The target was a DUF5085 family protein from Cohnella: MKEVNGIAQLGEIIDYKNKITELILSDADLCKALYYSENNFLDQPEISDSALLLYSKVFPYLFVPKVETVPSTFLTVSAGGYSKVHDVYHSGLIIIRIFTHRDLHRTSYEYTRTDYVMRKMDGFLSNAKGFGIGRLQFNEMNPLTVNEDYQGVYLQYKCVDFN

The starting binder was: SDISLEYAIENSYASLENYKDLDKELLEKYIEKFKEESKNAKTAEEAFELMMKLEREFVDEFEEENS

Computed backbone of the complex, before any changes:
Amino acid sequence: MKEVNGIAQLGEIIDYKNKITELILSDADLCKALYYSENNFLDQPEISDSALLLYSKVFPYLFVPKVETVPSTFLTVSAGGYSKVHDVYHSGLIIIRIFTHRDLHRTSYEYTRTDYVMRKMDGFLSNAKGFGIGRLQFNEMNPLTVNEDYQGVYLQYKCVDFN
Amino acid sequence: SDISLEYAIENSYASLENYKDLDKELLEKYIEKFKEESKNAKTAEEAFELMMKLEREFVDEFEEENS
Repeated sequence: MKEVNGIAQLGEIIDYKNKITELILSDADLCKALYYSENNFLDQPEISDSALLLYSKVFPYLFVPKVETVPSTFLTVSAGGYSKVHDVYHSGLIIIRIFTHRDLHRTSYEYTRTDYVMRKMDGFLSNAKGFGIGRLQFNEMNPLTVNEDYQGVYLQYKCVDFN
Repeated sequence: SDISLEYAIENSYASLENYKDLDKELLEKYIEKFKEESKNAKTAEEAFELMMKLEREFVDEFEEENS
């Protein structure tokens, strides 16, 4: 396999987005958190086809919600932190954004919907026992406000170089 | 669908514009390609899939030109 500084990392970021999207869609409980508006979403039936969430609740690129007819939670995976290195370009960051409608944060559990989704995403990306994505290093988490109806958090992971 | 075709196209342009600092001239080529090809998209899903395809093509061409 040919490795190229920075440029391979940029194309690799696209591959990471696809992998992360697959992880999201493969987790039954996370999919429930995104699909159901009920505050007891974990008690609801497993959804039969998680692919229905792709491009409706789960976006492997920059998506920002506007006013929706039905309150929703959206989860986006994007790249950022592009940098120019002599002769080579690369992206340094994977950015996870969680946008939860103000009516959907409160749940019947001891945590908010946003906190639940955030912990699941961090578990995927930081926890080697689950996935083996050892090239992502947690960088930061901060609140995210988009408009009057949607708030949440973003998580950033630094893409570390090949060994 | 919760997302209209019109909004999906709007978001797709915004997503592609994230690459403008890498190579504005090359990005303009792919923006025009999206503009033409998205006329055939009938659903939000089709527009997003087209954008993802063109994003990959842009990145591949950019990396080839800068290798």

Nothing here was measured; every structure and outcome is a computed prediction.

The Asp2→Arg + Asn18→Asp mutant was assessed, and the predicted verdict was strongly detrimental. Binder Asp2 had made no steady contact with the target, and Asn18, on helix 1, had only grazed target Tyr82. The mutant could not be placed reliably on the target, a loss that such sparse contacts do not explain.

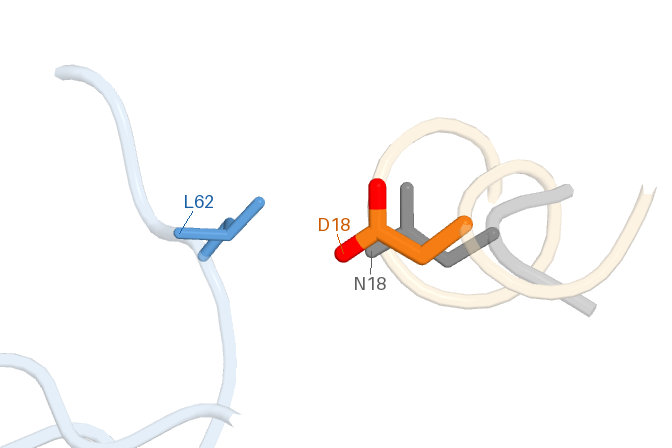
Binder Asn18→Asp near target Leu62, with the old side chain in gray, the new one in orange and the target in blue. Only one of the repeated predictions is pictured each time, with dashes for its possible hydrogen bonds; the text goes by what most predictions agree on, which may be fewer bonds.

When Phe48→Lys + Met52→Ser was introduced, the predicted complex was far weaker. On helix 3, binder Phe48 had packed against target Tyr55, Phe59, Tyr61 and Phe63, and binder Met52 against target Pro60 and Tyr61. No dependable pose remained. A charged side chain and a small polar one probably suited this aromatic patch poorly, although their effects were not separated.

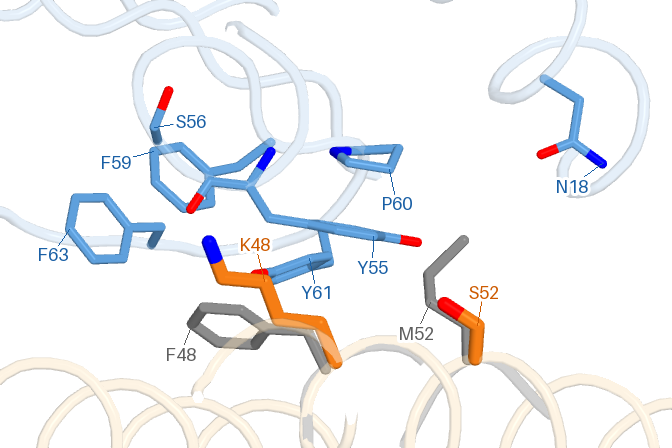
Phe48→Lys + Met52→Ser laid onto the earlier pose, with target Tyr55, Phe59, Pro60, Tyr61 and Phe63.

Asn18→Asp + Glu63→Arg appeared detrimental to predicted binding. Binder Glu63, late in helix 3, had rested on target Ile7 and hydrogen-bonded to the backbone of target Gly11, whereas binder Asn18 was peripheral. The mutant's placement was uncertain. Arginine cannot accept a hydrogen bond as a carboxylate does, but Asn18→Asp, common to this loss and the first, may have contributed.

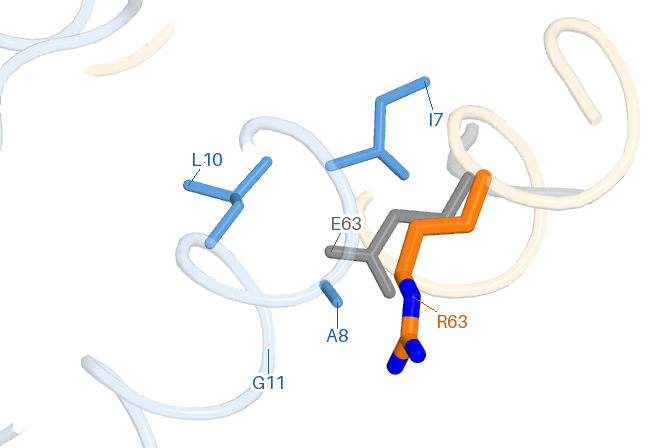
Glu63→Arg beside target Ile7, Ala8, Leu10 and Gly11.

With Asn11→Arg + Phe62→Asp in place, the target was predicted to be engaged far worse than by the incumbent, still the starting design. Binder Asn11, on helix 1, had lain against target Phe63, and binder Phe62, on helix 3, against target Leu10. No clear binding mode emerged, plausibly because both substitutions brought charge to nonpolar surfaces.

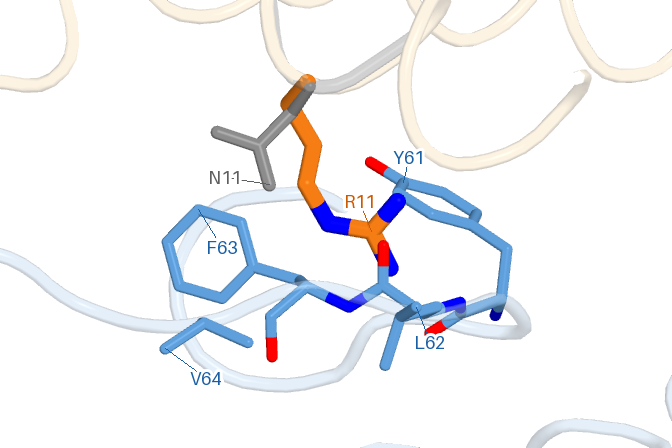
Asn11→Arg laid onto the earlier pose, with target Tyr61, Leu62, Phe63 and Val64.

For the Asn66→Phe mutant, the computed verdict was inconsequential. Binder Asn66, at the end of helix 3, had packed against target Ile7, while the phenylalanine only brushed target Met1. Elsewhere binder Val59 reached target Ile14 and binder Glu63 reached target Leu10, without net benefit. The substitution was not kept.

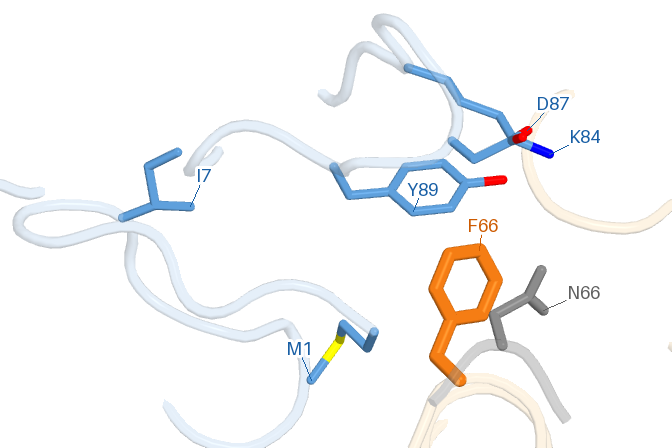
Asn66→Phe with target Met1, Ile7, Lys84, Asp87 and Tyr89.

When Ser15→Asp + Glu49→Tyr was introduced, the modelled complex was weaker. Binder Ser15, on helix 1, had made only glancing contact with target Tyr61 and Leu62, and binder Glu49, on helix 3, had leaned on target Tyr55. The mutant had no reliable pose, so the contacts could not show whether the new charge or the bulkier ring was responsible.

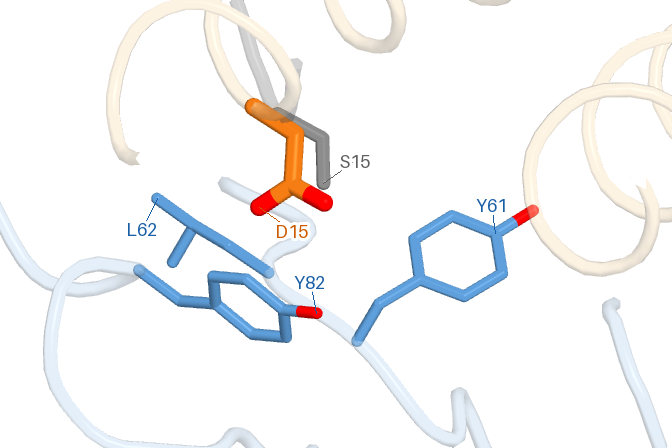
Ser15→Asp near target Tyr61, Leu62 and Tyr82.

Asn11→Leu appeared inconsequential for predicted binding. Leucine lay against target Phe63 just as asparagine had. Binder Tyr7 lost its contact with that ring, while binder Val59 gained one with target Ile14. Extra hydrophobicity here seemed to buy nothing, and binder Asn11 stayed.

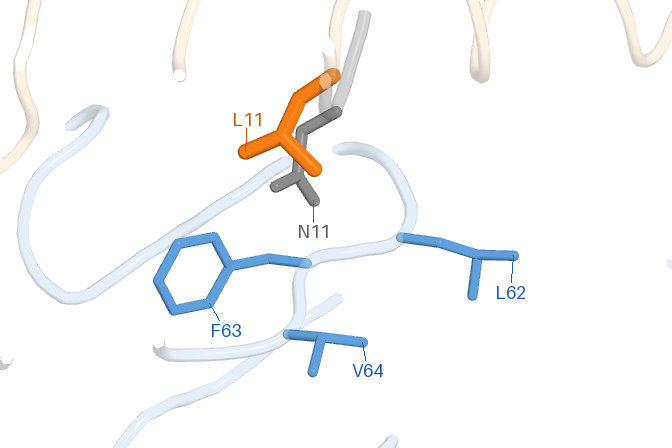
Asn11→Leu with target Leu62, Phe63 and Val64.

With Glu45→Arg in place, the target was predicted to be engaged better than by the incumbent. Binder Glu45, early in helix 3, had rested on target Tyr55. Arginine kept that contact and added a hydrogen bond to the backbone of target Leu54, and binder Val59 again reached target Ile14. Since that last contact had also appeared in two neutral mutants, the gain more likely came from the long side chain donating a hydrogen bond to a backbone carbonyl, which glutamate cannot do. This mutant became the incumbent.

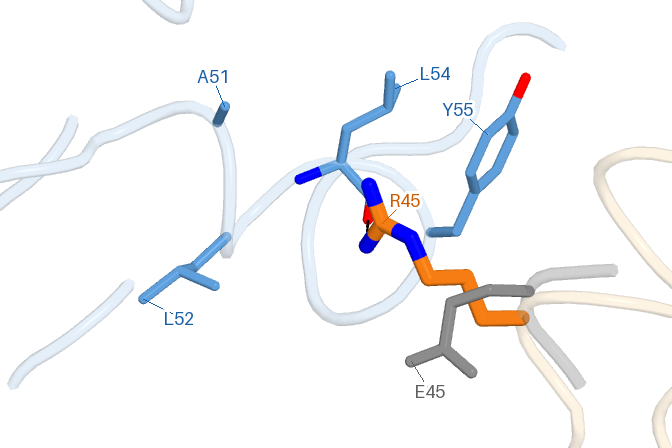
Glu45→Arg with target Ala51, Leu52, Leu54 and Tyr55.

The Tyr7→Phe + Phe48→Leu mutant was assessed, and the predicted verdict was detrimental. Binder Tyr7, on helix 1, had packed against target Phe63, Val64 and Lys66 and hydrogen-bonded to the Val64 backbone, while binder Phe48 had sat in the aromatic patch. The mutant could not be positioned with confidence. One substitution removed a hydroxyl and the other replaced a broad ring with a smaller aliphatic group, and either could have caused the loss.

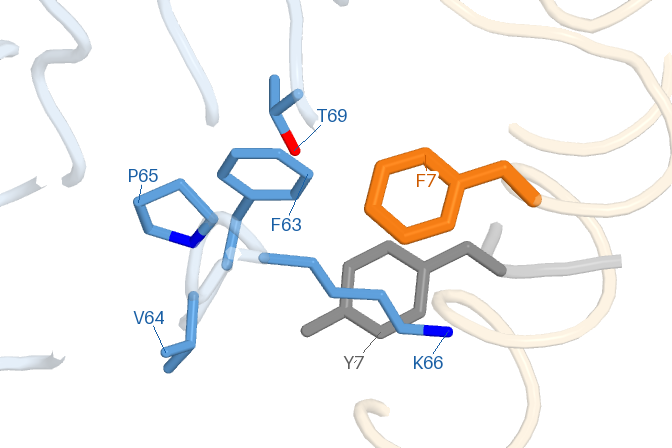
Tyr7→Phe beside target Phe63, Val64, Pro65 and Lys66.

When Ser15→Asp + Asn66→Pro was introduced, the computed complex was about as tight as before. Binder Asp15 formed a salt bridge with target Lys17, packed against target Tyr61 and hydrogen-bonded to the backbone of target Leu62, where serine had merely skimmed the surface. However, binder Met51 lost its contact with target Tyr61, and proline gave up the faint touch of binder Asn66 on target Ile7. Gains and losses may have cancelled, and neither substitution was kept. The tolerance of aspartate here suggested that Glu49→Tyr had been the likelier problem in the earlier pair.

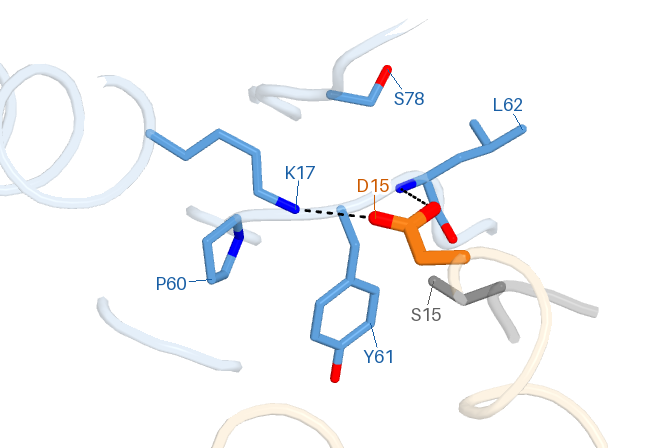
Ser15→Asp with target Lys17, Pro60, Tyr61 and Leu62.

Ser15→Asn + Met51→Arg appeared strongly beneficial to predicted binding. Binder Asn15 lay against target Tyr61 and hydrogen-bonded to the backbone of target Leu62, and on helix 3, binder Arg51 retained methionine's contact with that tyrosine. Binder Arg45 gained a bond to the backbone of target Leu52. Meanwhile binder Asn11 came off target Phe63, and binder Glu55 lost both target Ile14 and its salt bridge with target Lys17. An amide reaches farther than serine and can both donate and accept hydrogen bonds, which may suit this exposed backbone, but neither substitution was tested alone. Both were carried forward in the new incumbent.

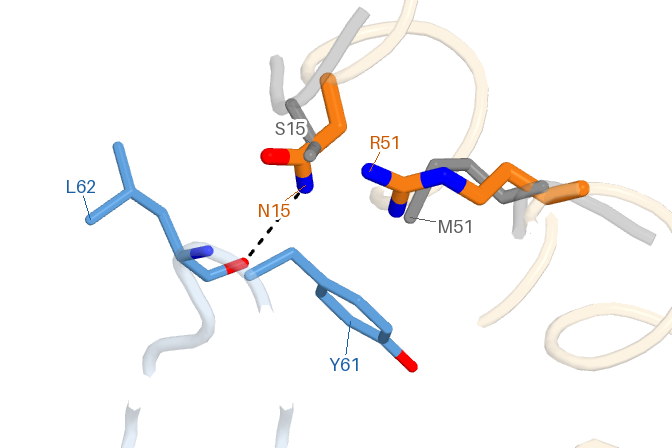
Ser15→Asn + Met51→Arg with target Tyr61 and Leu62.

With Asn11→Gln + Val59→Ala in place, modelled engagement of the target was far worse than with the incumbent. Binder Asn11 had hydrogen-bonded to the backbone of target Leu62; glutamine bonded to that of target Val64 instead and lay on target Phe63. On helix 3, binder Val59 had spanned target Leu10 and Ile14, but alanine reached only Leu10. Binder Glu55 recovered its contacts, and binder Arg45 lost its bond to target Leu52. Thinner packing on the aliphatic patch was a plausible cause, though the shifted hydrogen bond could also have mattered.

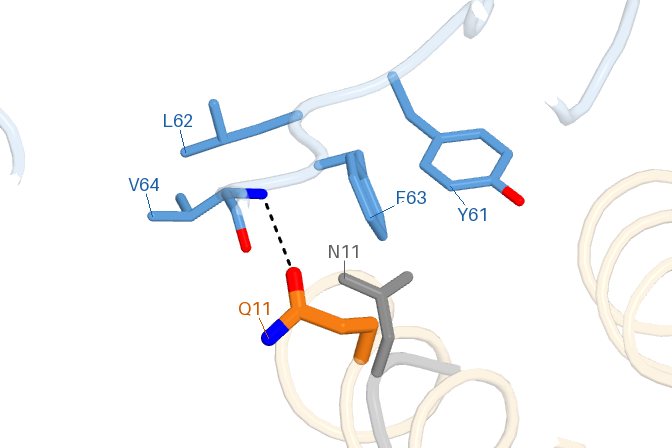
Asn11→Gln beside target Tyr61, Leu62, Phe63 and Val64.

For the Arg51→Phe + Glu63→Asp mutant, the computed verdict was beneficial. Binder Phe51 packed against target Tyr61, as arginine had. Binder Asp63 kept glutamate's hydrogen bonds to the backbone of target Leu10 and Gly11 and added packing against target Gln9 and Leu10. Binder Asn15 also settled against target Leu62, and binder Glu55 regained target Ile14 and Lys17, although binder Arg45 lost its bond to target Leu52. Ring-to-ring packing and a closer fit of the shorter carboxylate may each have helped. The pair was kept, making this mutant the incumbent.

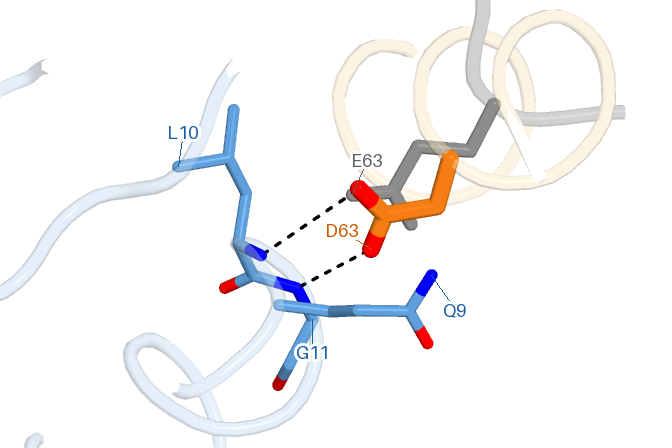
Glu63→Asp with target Gln9, Leu10 and Gly11.

When Tyr7→His + Asn11→Gln was introduced, the predicted strength of the complex hardly changed. Histidine preserved tyrosine's contacts with target Phe63 and Lys66 and its bond to the backbone of target Val64, and also touched target Pro65. Glutamine stayed on target Phe63 but again bonded to target Val64 rather than Leu62, and binder Glu10 gained a salt bridge with target Lys66. Neither substitution was kept. A ring able to hydrogen-bond seemed adequate at binder position 7, and the tolerance of glutamine pointed to Val59→Ala as the likelier cause of the earlier large loss.

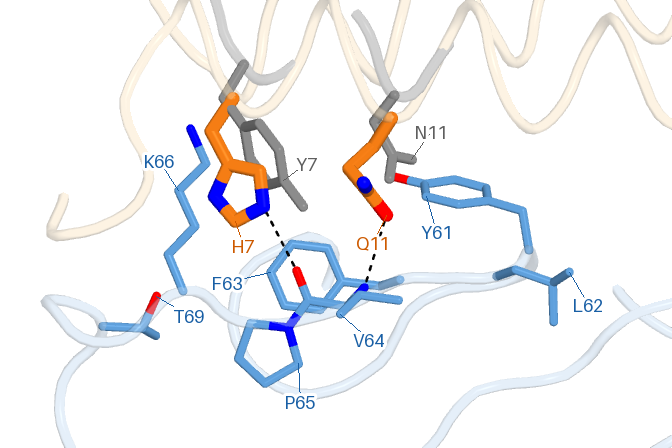
Tyr7→His + Asn11→Gln with target Leu62, Phe63, Val64, Pro65 and Lys66.

Tyr19→Lys appeared strongly detrimental to predicted binding. Binder Tyr19, on helix 1, had only grazed target Ile14 and Tyr82, and lysine made no lasting contact with the target. The interface contacts did not explain so large an effect. The ring may have supported the binder's own fold, or a positive charge may have been unwelcome near the nonpolar surface.

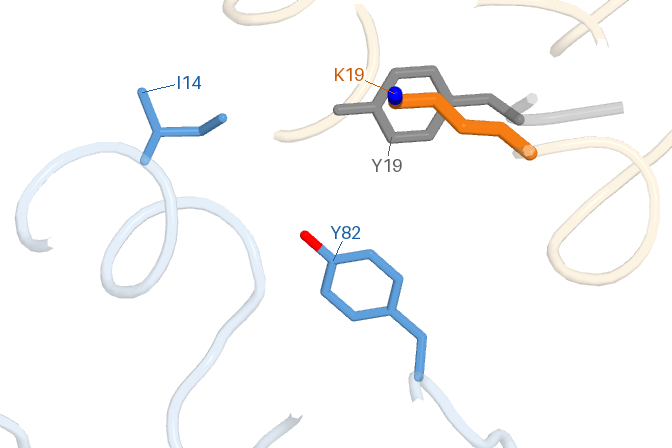
Tyr19→Lys near target Ile14 and Tyr82.

With Asn11→Leu + Asn15→Ile in place, the target was expected to be engaged far worse than by the incumbent. Both binder asparagines had hydrogen-bonded to the backbone of target Leu62, with Asn11 also resting on target Phe63 and Asn15 on target Tyr61 and Leu62. No trustworthy pose was found, and neither aliphatic side chain could have supplied those bonds. Asn11→Leu alone had been neutral, which cast more suspicion on Asn15→Ile, although that test was in the starting design, where binder Asn11 lacked the bond.

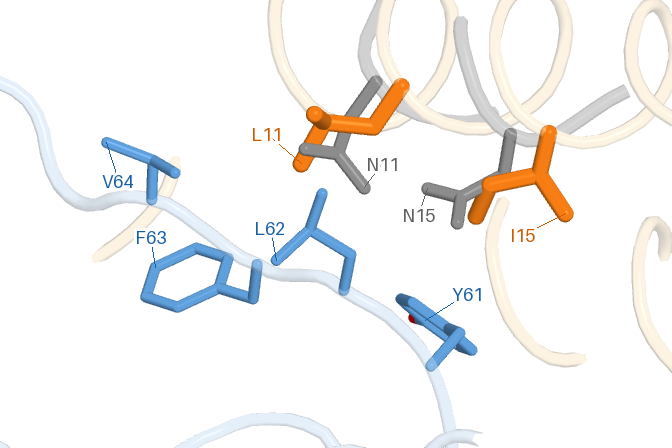
Asn11→Leu + Asn15→Ile with target Tyr61, Leu62, Phe63 and Val64.

The Met52→Trp + Phe62→Ile mutant was assessed, and the predicted verdict was detrimental. Tryptophan kept methionine's contacts with target Tyr55, Pro60 and Tyr61 and extended to target Ile14 and Lys17. Isoleucine touched target Leu10 and Tyr89, as phenylalanine had. Backbone hydrogen bonds appeared from binder Leu22 to target Tyr89 and from binder Phe48 to target Tyr61, while binder Ile3 lost target Phe59. The broader contacts did not account for the decline; the indole may have been crowded, or isoleucine may have filled its site less well.

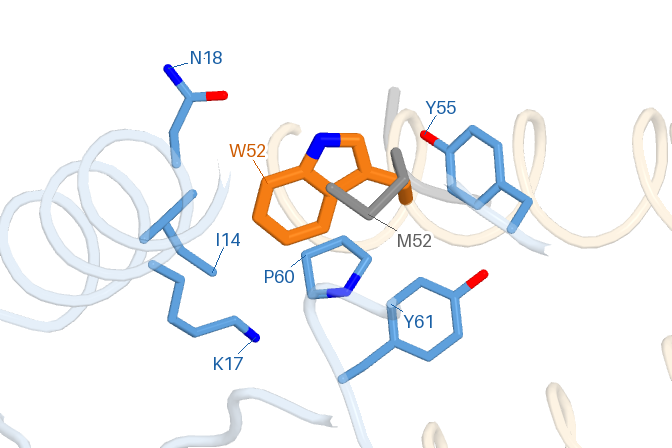
Met52→Trp with target Ile14, Lys17, Tyr55, Pro60 and Tyr61.

When Phe51→Ser + Glu55→Arg was introduced, the modelled complex was far weaker. Binder Phe51 had lain against target Tyr61, and binder Glu55, midway along helix 3, had touched target Ile14 and formed a salt bridge with target Lys17. The mutant had no well-defined placement. Serine probably gave up the ring packing while arginine set a positive charge beside the lysine, but their shares of the loss were unknown.

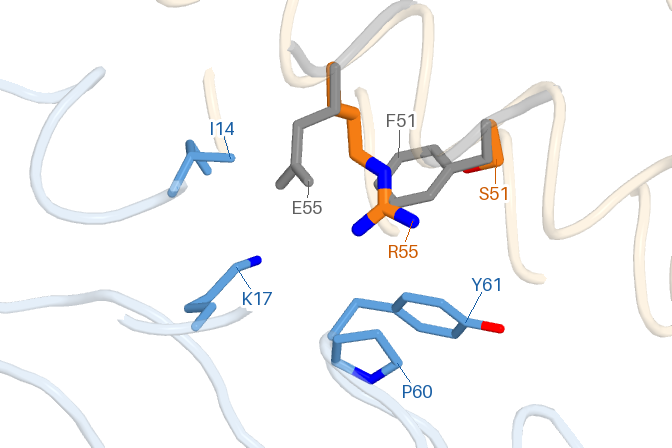
Phe51→Ser + Glu55→Arg laid onto the earlier pose, with target Ile14, Lys17, Pro60 and Tyr61.

The best design overall carried Ser15→Asn + Glu45→Arg + Met51→Phe + Glu63→Asp. It had a confidently modelled interface and was predicted to bind far better than the starting binder. Its sequence was: SDISLEYAIENSYANLENYKDLDKELLEKYIEKFKEESKNAKTAREAFELFMKLEREFVDEFDEENS

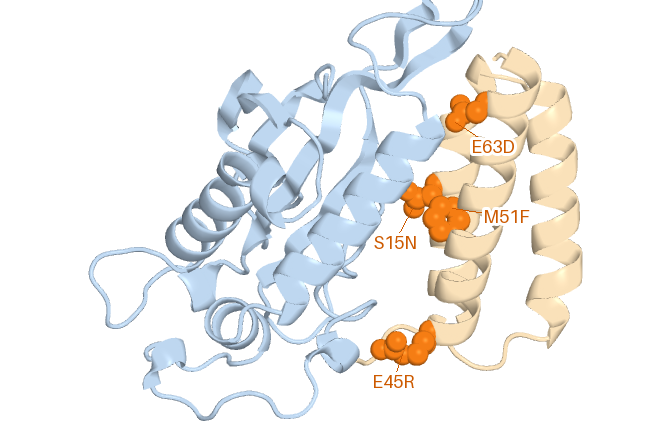
The whole final complex, with the target in pale blue, the binder in pale orange and the side chains that differ from the start as orange spheres.

The predictions favored a binder that covered two nonpolar areas of the target. On the aromatic patch of target Tyr55, Phe59, Tyr61 and Phe63, they favored binder Phe48, Phe51 and Met52, with binder Ile3 alongside. Over target Leu10 and Ile14, they favored the hydrophobic bulk of binder Val59 and Phe62, with binder Glu55 and Arg56 pairing with nearby target Lys17 and Asp15, respectively.

They also favored side chains that hydrogen-bond to exposed target backbone: tyrosine or histidine at binder position 7 for target Val64, asparagines at 11 and 15 for target Leu62, arginine at 45 for target Ala51 and Leu54, and aspartate at 63 for target Leu10 and Gly11. Binder position 66 seemed to matter little, whereas binder Tyr19 was worth keeping despite its slight contact. Mostly on the evidence of paired substitutions, the predictions disfavored charge at binder positions 48 and 62, smaller side chains at 48, 51, 52 and 59, charge reversal at 55 and 63, aspartate at 18, and aliphatic replacements for both backbone-bonding asparagines.